Biochemist: How does the starting nanobody sit on its target, an ArnR1-like winged helix-turn-helix domain-containing protein from a Thermoprotei archaeon?

Target: MRMREKHRDVHVAYEILEAIRKRQIATVRQVIKDTGLSSRTVVDYVRWLEEKGWIISQLVGRSKLMMLTDEGEAILEKLAEIITQFRGR

Starting nanobody: EVQLVESGGGLVEAGGSLRLSCVASGLTSSDNILAWFRQVPGQEREFVSHIRWRDGKTYYADSVKGRFTISRDNAKNAMYLQMNELKPDDTAVYYCAAMEYDGASGRYPGEFAFWGQGTQVTVSS

The predicted pose of the binder on its target:
């Protein structure tokens, strides 16, 4: 089991959270399309974001519908502020 | 008791239009999210569109964007799906679903808990 060497990329988390926020409710397929990330990457991060309590989801058929929690909105807002500081650099 | 009743389904030729209706009753909040899903028999249920009741903001699946329009009538507690440029691939049972705003927690629960019985849309080639 190779748990300890897995690192979470803040940029990937930001892109996924932002894709969900823009749609209010997003499917995994929509997030893959919006971000350009692989399905494996999106699925892995979604699981982790759920564990963090930043998103909640409902499985409808095999489609996972996702929505940000209040904590997820707050984290995304902080990440967006940081990224905005780098935009004009 | 929450009830969602769909209507307006039917048979239409490719390129045609249909308008689906969903009448909602028993919802206790005015801030709900209402949505359309569809399902082809033997396939997974698919998200189509949703509308946030409080401000009327609308959202669409990519496959229907530009062809379908979701709207509301607050006076009738009704949601509509105008479906234009219909394709055989749009053939499905269409379901109305609702996510009720939880005033006690001040947030959406993240789950569509209420579902209608569905209305059949068949698009012939």
């Amino acid at each position: 089991m190779r748990m300890r060497e897995k690192h979470r990329d803040v940029h990937v988390a930001y892109e996924i959270l932002e894709a969900i926020r823009k749609r209010q409710i997003a499917t995994v397929r929509q997030v893959i399309k919006d971000t350009g990330l692989s399905s494996r990457t999106v699925v892995d991060y979604v699981r982790w974001l759920e564990e963090k309590g930043w998103i909640i989801s409902q499985l409808v058929g095999r489609s996972k519908l996702m929505m940000l929690t209040d904590e997820g909105e707050a984290i995304l807002e902080k990440l967006a502020e940081i990224i905005t500081q780098f935009r004009g650099r | 008791e929450v009830q969602l009743v769909e209507s307006g389904g039917g048979l239409v030729e490719a390129g045609g239009s249909l308008r689906l209706s969903c009448v909602a009753s028993g919802l206790t909040s005015s801030d709900n999210i209402l949505a359309w899903f569809r399902q082809v028999p033997g396939q997974e249920r698919e998200f189509v569109s949703h509308i946030r009741w409080r401000d009327g903001k609308t959202y669409y699946a990519d496959s229907v964007k530009g062809r379908f329009t979701i709207s509301r009538d607050n006076a009738k507690n009704a949601m509509y799906l105008q479906m234009n440029e219909l394709k055989p691939d749009d053939t499905a049972v269409y379901y109305c679903a609702a996510m009720e705003y939880d005033g006690a927690s001040g947030r959406y629960p993240g789950e569509f808990a209420f579902w209608g019985q569905g209305t059949q849309v068949t698009v012939s080639s």

Structural biologist: Every structure and binding effect here comes from computation rather than measurement. Numbering runs sequentially along each chain, without an antibody scheme. The binder's CDR3 lies against target strand residues Gln58, Leu65 and Met67, while CDR2 meets target Arg23, Gln24 and Ile25. The framework joins in: its Phe37, Arg45 and Trp115 gather around target Val60.

Biochemist: How does H50Y in the binder change affinity?

Structural biologist: It probably lowers it sharply, by prediction. His50, in CDR2, hydrogen-bonds to target Gln24 and rests against Ile25. The mutant has no reliable pose; perhaps tyrosine is too long for that spot.

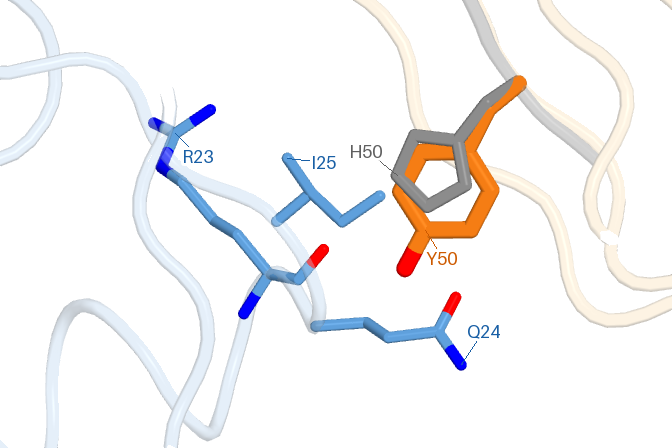
H50Y overlaid on the earlier pose near target Arg23, Gln24 and Ile25, with the old side chain gray, the new one orange and target residues blue. In every panel, a dashed line is a polar contact in that particular model; some don't hold up in repeat predictions, and the text doesn't count them.

Biochemist: Tell me whether F112K improves affinity.

Structural biologist: No, predicted affinity drops steeply. Phe112, in CDR3, covers target Ile25 and Leu65, and its backbone hydrogen-bonds to Gln58. No convincing complex emerges with lysine, which is presumably a poor substitute for a ring on this nonpolar patch.

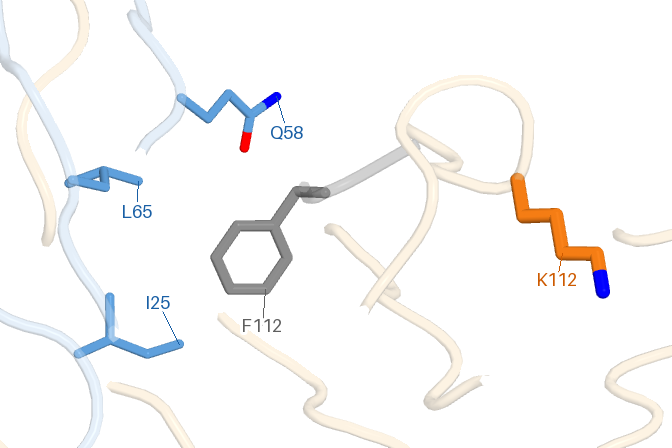
F112K overlaid on the earlier pose, with target Ile25, Gln58 and Leu65.

Biochemist: Say what Y108F/F112G does to the interaction.

Structural biologist: It greatly loosens the modelled interaction, leaving the pose uncertain. Tyr108, which lies against target Met67 from CDR3, loses only its hydroxyl, whereas Phe112 loses its whole side chain. I suspect the glycine, but the pair doesn't separate them.

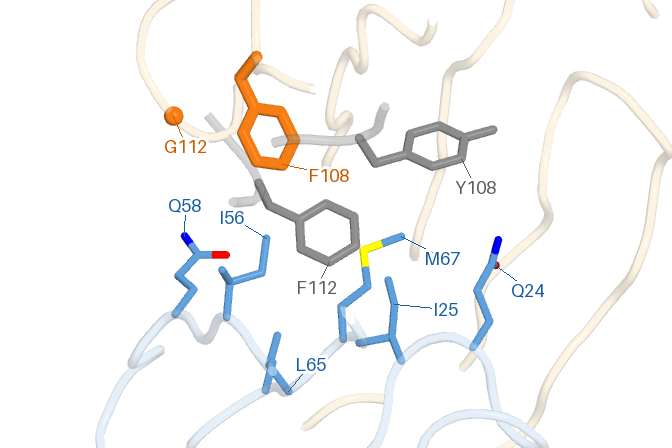
Y108F/F112G overlaid on the earlier pose, with target Ile25, Gln58, Leu65 and Met67.

Biochemist: Is binding diminished in the F112M mutant?

Structural biologist: Yes, predicted binding is much diminished, with no dependable pose. Methionine is nonpolar too, so target Ile25 and Leu65 seem to need the ring's broad, rigid shape as well.

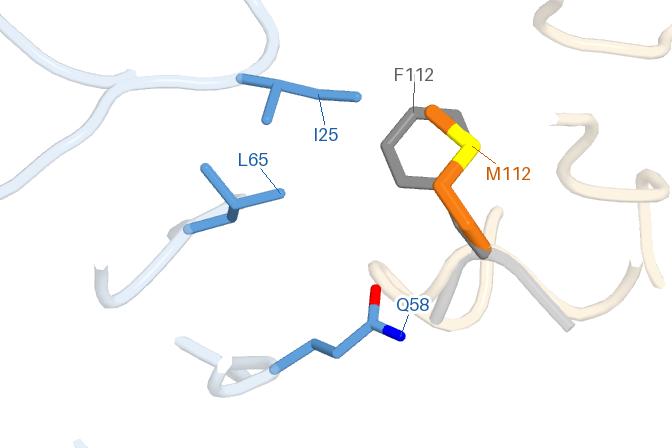
F112M overlaid on the earlier pose, with target Ile25, Gln58 and Leu65.

Biochemist: Does Y108W/F112N tend to improve or spoil binding?

Structural biologist: It is predicted to spoil it badly. A larger ring replaces the one beside target Met67, and a small polar amide replaces binder Phe112. Losing that phenylalanine may suffice, though neither edit is isolated and the mutant can't be placed reliably.

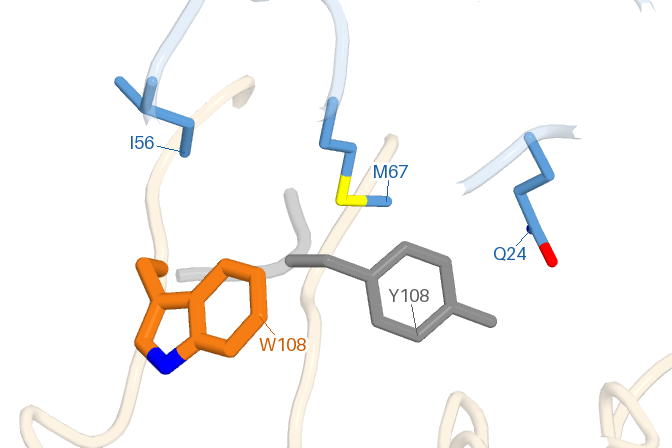
Y108W overlaid on the earlier pose, with target Gln24, Ile56 and Met67.

Biochemist: Does Y108H confer improved recognition?

Structural biologist: No, computed recognition is about the same. Histidine leans on target Met67 as tyrosine does, so that contact apparently tolerates a smaller ring. The starting design remains the incumbent, the base for the next mutant.

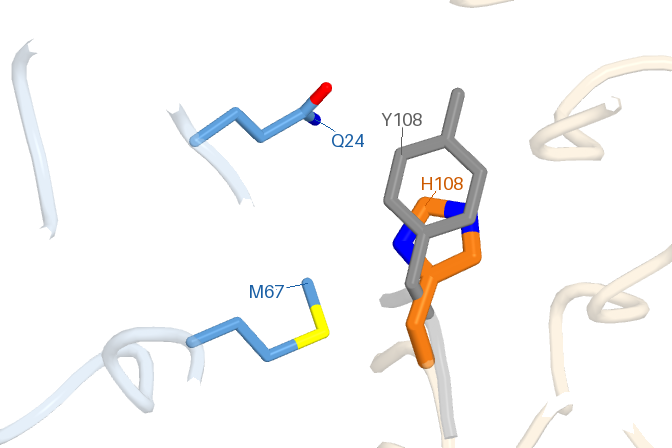
Y108H with target Gln24 and Met67.

Biochemist: How does M99A change affinity?

Structural biologist: It is expected to lower it greatly. Met99, in CDR3, nestles against target Met67. Alanine gives no trustworthy pose, plausibly because a lone methyl leaves a gap in the nonpolar packing.

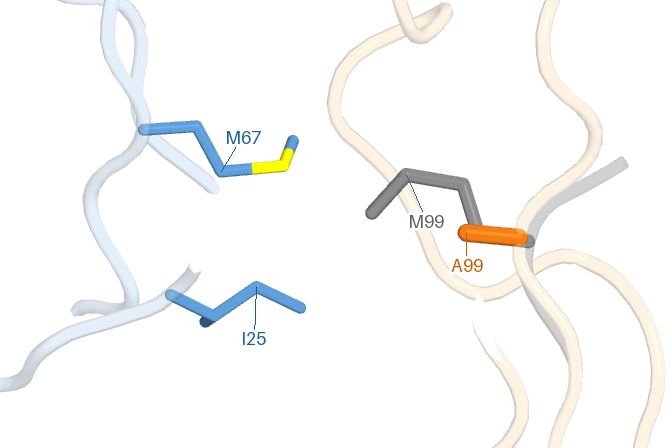
M99A with target Ile25 and Met67.

Biochemist: Tell me whether Y59N/E111L improves affinity.

Structural biologist: Yes, predicted affinity improves, and this becomes the incumbent. In CDR2, Tyr59 rests on target Arg23 and Gln24; asparagine stays against Arg23 and hydrogen-bonds to its side chain and to the backbones of Arg23 and Ile25. In CDR3, Glu111 meets only target Gln58, whereas leucine also reaches Ile56, Ser57, Leu65 and Met67. An amide suits exposed backbone and leucine suits a largely nonpolar strand surface, so either edit or both could be responsible.

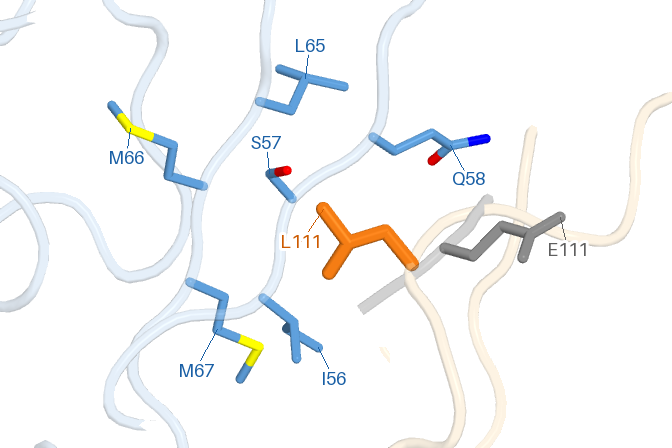
E111L with target Ile56, Ser57, Gln58, Leu65, Met66 and Met67.

Biochemist: Say what R107S does to the interaction.

Structural biologist: It loosens the predicted interaction. Arg107, in CDR3, forms a salt bridge with target Glu71, while serine only grazes Asp70. Binder His50 also loses its packing against target Gln24, though binder Arg45 gains a backbone hydrogen bond to target Gly61. The missing charge pair is a likely cause.

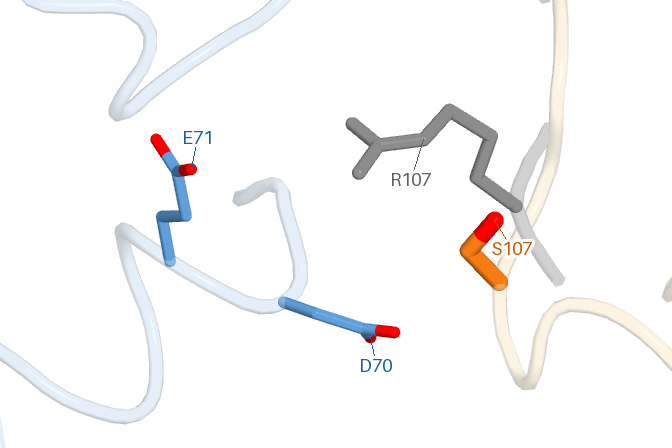
R107S with target Asp70 and Glu71.

Biochemist: Is binding diminished in the K57R mutant?

Structural biologist: No, computed binding is essentially unchanged. Lys57, in CDR2, lies against target Gln24 and hydrogen-bonds to it through its own backbone. Arginine bonds instead to the backbones of target Arg21 and Lys22. That looks like an even trade, and the incumbent keeps lysine.

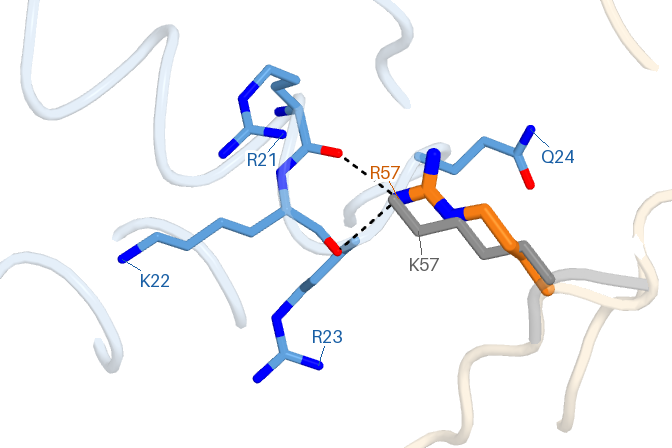
K57R with target Arg21, Lys22, Arg23 and Gln24.

Biochemist: Does Y108M tend to improve or spoil binding?

Structural biologist: It is predicted to improve it, and joins the incumbent. Local contacts don't explain why: tyrosine sits on target Met67, while methionine merely brushes Ile56. The benefit may lie at target Arg62, which loses packing with binder Glu44 but gains a backbone hydrogen bond with binder Arg45, plus packing and a salt bridge with binder Glu46.

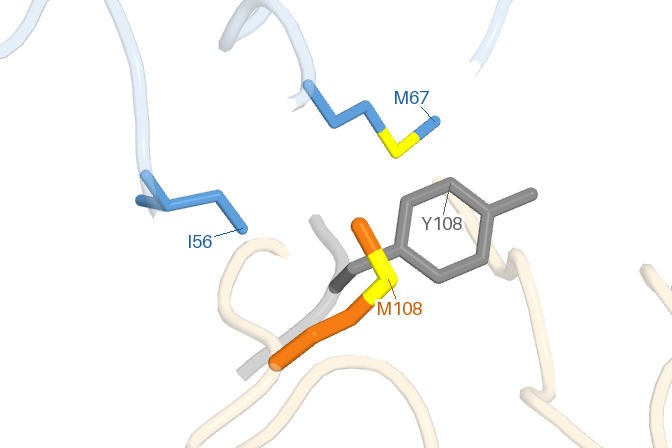
Y108M with target Ile56 and Met67.

Biochemist: Does L111V confer improved recognition?

Structural biologist: No, modelled recognition worsens greatly. Leucine spans target Ile56, Gln58, Leu65 and Met67; valine keeps only Gln58, apparently lacking the reach. Binder Glu46, Lys57 and Asp62 also each lose a contact, with target Arg62, Gln24 and Lys33 respectively.

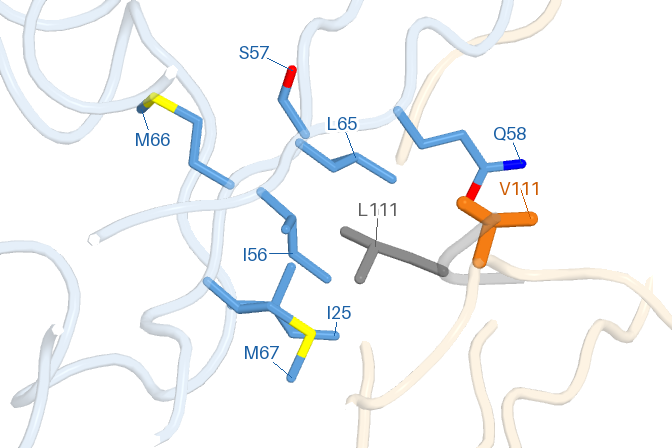
L111V with target Ile56, Gln58, Leu65 and Met67.

Biochemist: How does N59R change affinity?

Structural biologist: It is predicted to lower it severely. The incumbent's Asn59 hydrogen-bonds to target Arg23, Gln30 and the Ile25 backbone. Arginine yields no credible pose; it may be too long for that network, and would bring positive charge near target Arg23.

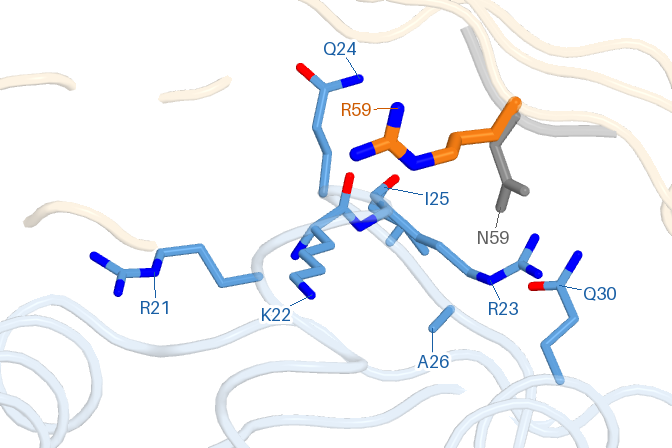
N59R overlaid on the earlier pose, with target Arg23, Gln24, Ile25 and Gln30.

Biochemist: Tell me whether G110P improves affinity.

Structural biologist: Yes, computed affinity improves, and the incumbent takes the proline. Gly110, in CDR3, scarcely reaches target Gln58, whereas the proline ring settles against it. Proline also restricts the backbone, which may steady the loop. The gain comes despite binder Lys57 losing its backbone hydrogen bond to target Gln24.

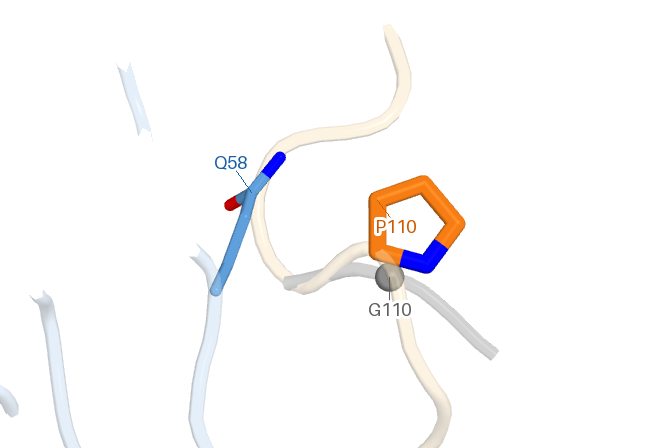
G110P with target Gln58.

Biochemist: Say what L111F does to the interaction.

Structural biologist: It greatly loosens the predicted interaction. Phenylalanine retains leucine's packing on target Ile56, Ser57, Gln58 and Met67 and adds Leu65 and Met66, but the backbone hydrogen bond to Gln58 goes. Binder Arg45 and Glu46 each lose a contact with target Arg62, and binder Phe47 comes off target Thr27. The bulkier ring may lever the framework out of place.

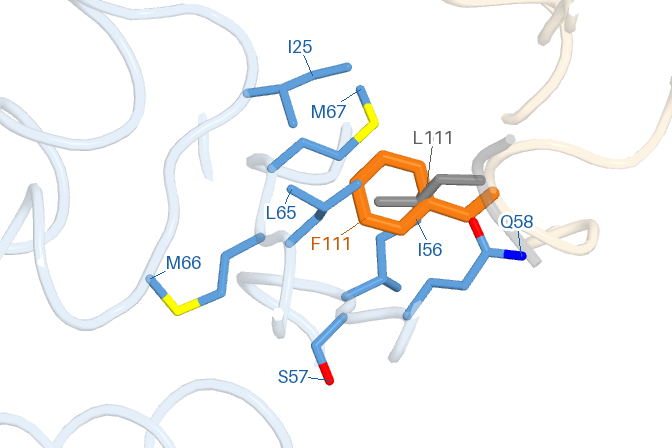
L111F with target Ile56, Gln58, Leu65, Met66 and Met67.

Biochemist: Is binding diminished in the L111M mutant?

Structural biologist: Yes, modelled binding is greatly diminished. Methionine adds target Ile25 and Leu65 to leucine's contacts, but also forfeits the backbone bond to Gln58. Target Arg62 regains packing with binder Glu44 while losing its backbone bond with binder Arg45 and its packing and salt bridge with binder Glu46. Touching more residues locally seems not to repay those losses.

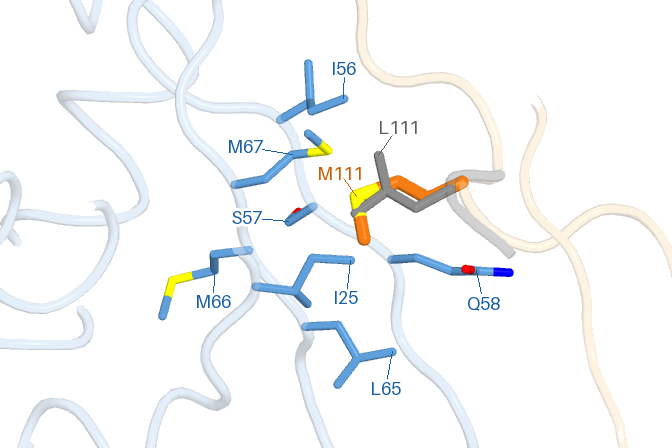
L111M with target Ile25, Ile56, Gln58, Leu65 and Met67.

Biochemist: Which design comes out best overall?

Structural biologist: The one carrying Y59N/Y108M/G110P/E111L. It is predicted to bind far better than the start, with a confidently modelled interface.

Its sequence: EVQLVESGGGLVEAGGSLRLSCVASGLTSSDNILAWFRQVPGQEREFVSHIRWRDGKTNYADSVKGRFTISRDNAKNAMYLQMNELKPDDTAVYYCAAMEYDGASGRMPPLFAFWGQGTQVTVSS

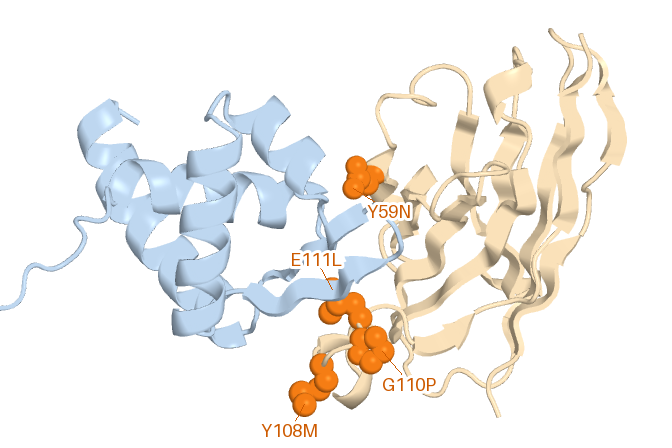
The whole final complex, with the target pale blue, the binder pale orange and side chains that differ from the start as orange spheres.

Biochemist: So what does this target want from a binder?

Structural biologist: The predictions favor well-fitted nonpolar side chains over target Ile25, Ile56, Leu65 and Met67: in CDR3, phenylalanine at 112, leucine at 111 and methionine at 99. They also favor proline at binder 110 against target Gln58, and methionine at binder 108, whose benefit may be indirect.

Around that core, they favor compact hydrogen-bonding side chains, binder His50 and Asn59, beside target Arg23 to Ile25, and binder Arg107 near the acidic target Asp70 and Glu71. The best model also holds target Val60 with framework aromatics, and target Arg62 with binder Arg45 and Glu46.

In the binder, they disfavor replacing Phe112, trimming Met99 or Arg107, and putting tyrosine at 50 or arginine at 59. At 111, even valine, phenylalanine and methionine fare poorly, so a side chain there apparently has to fit the strands while leaving the rest of the interface seated.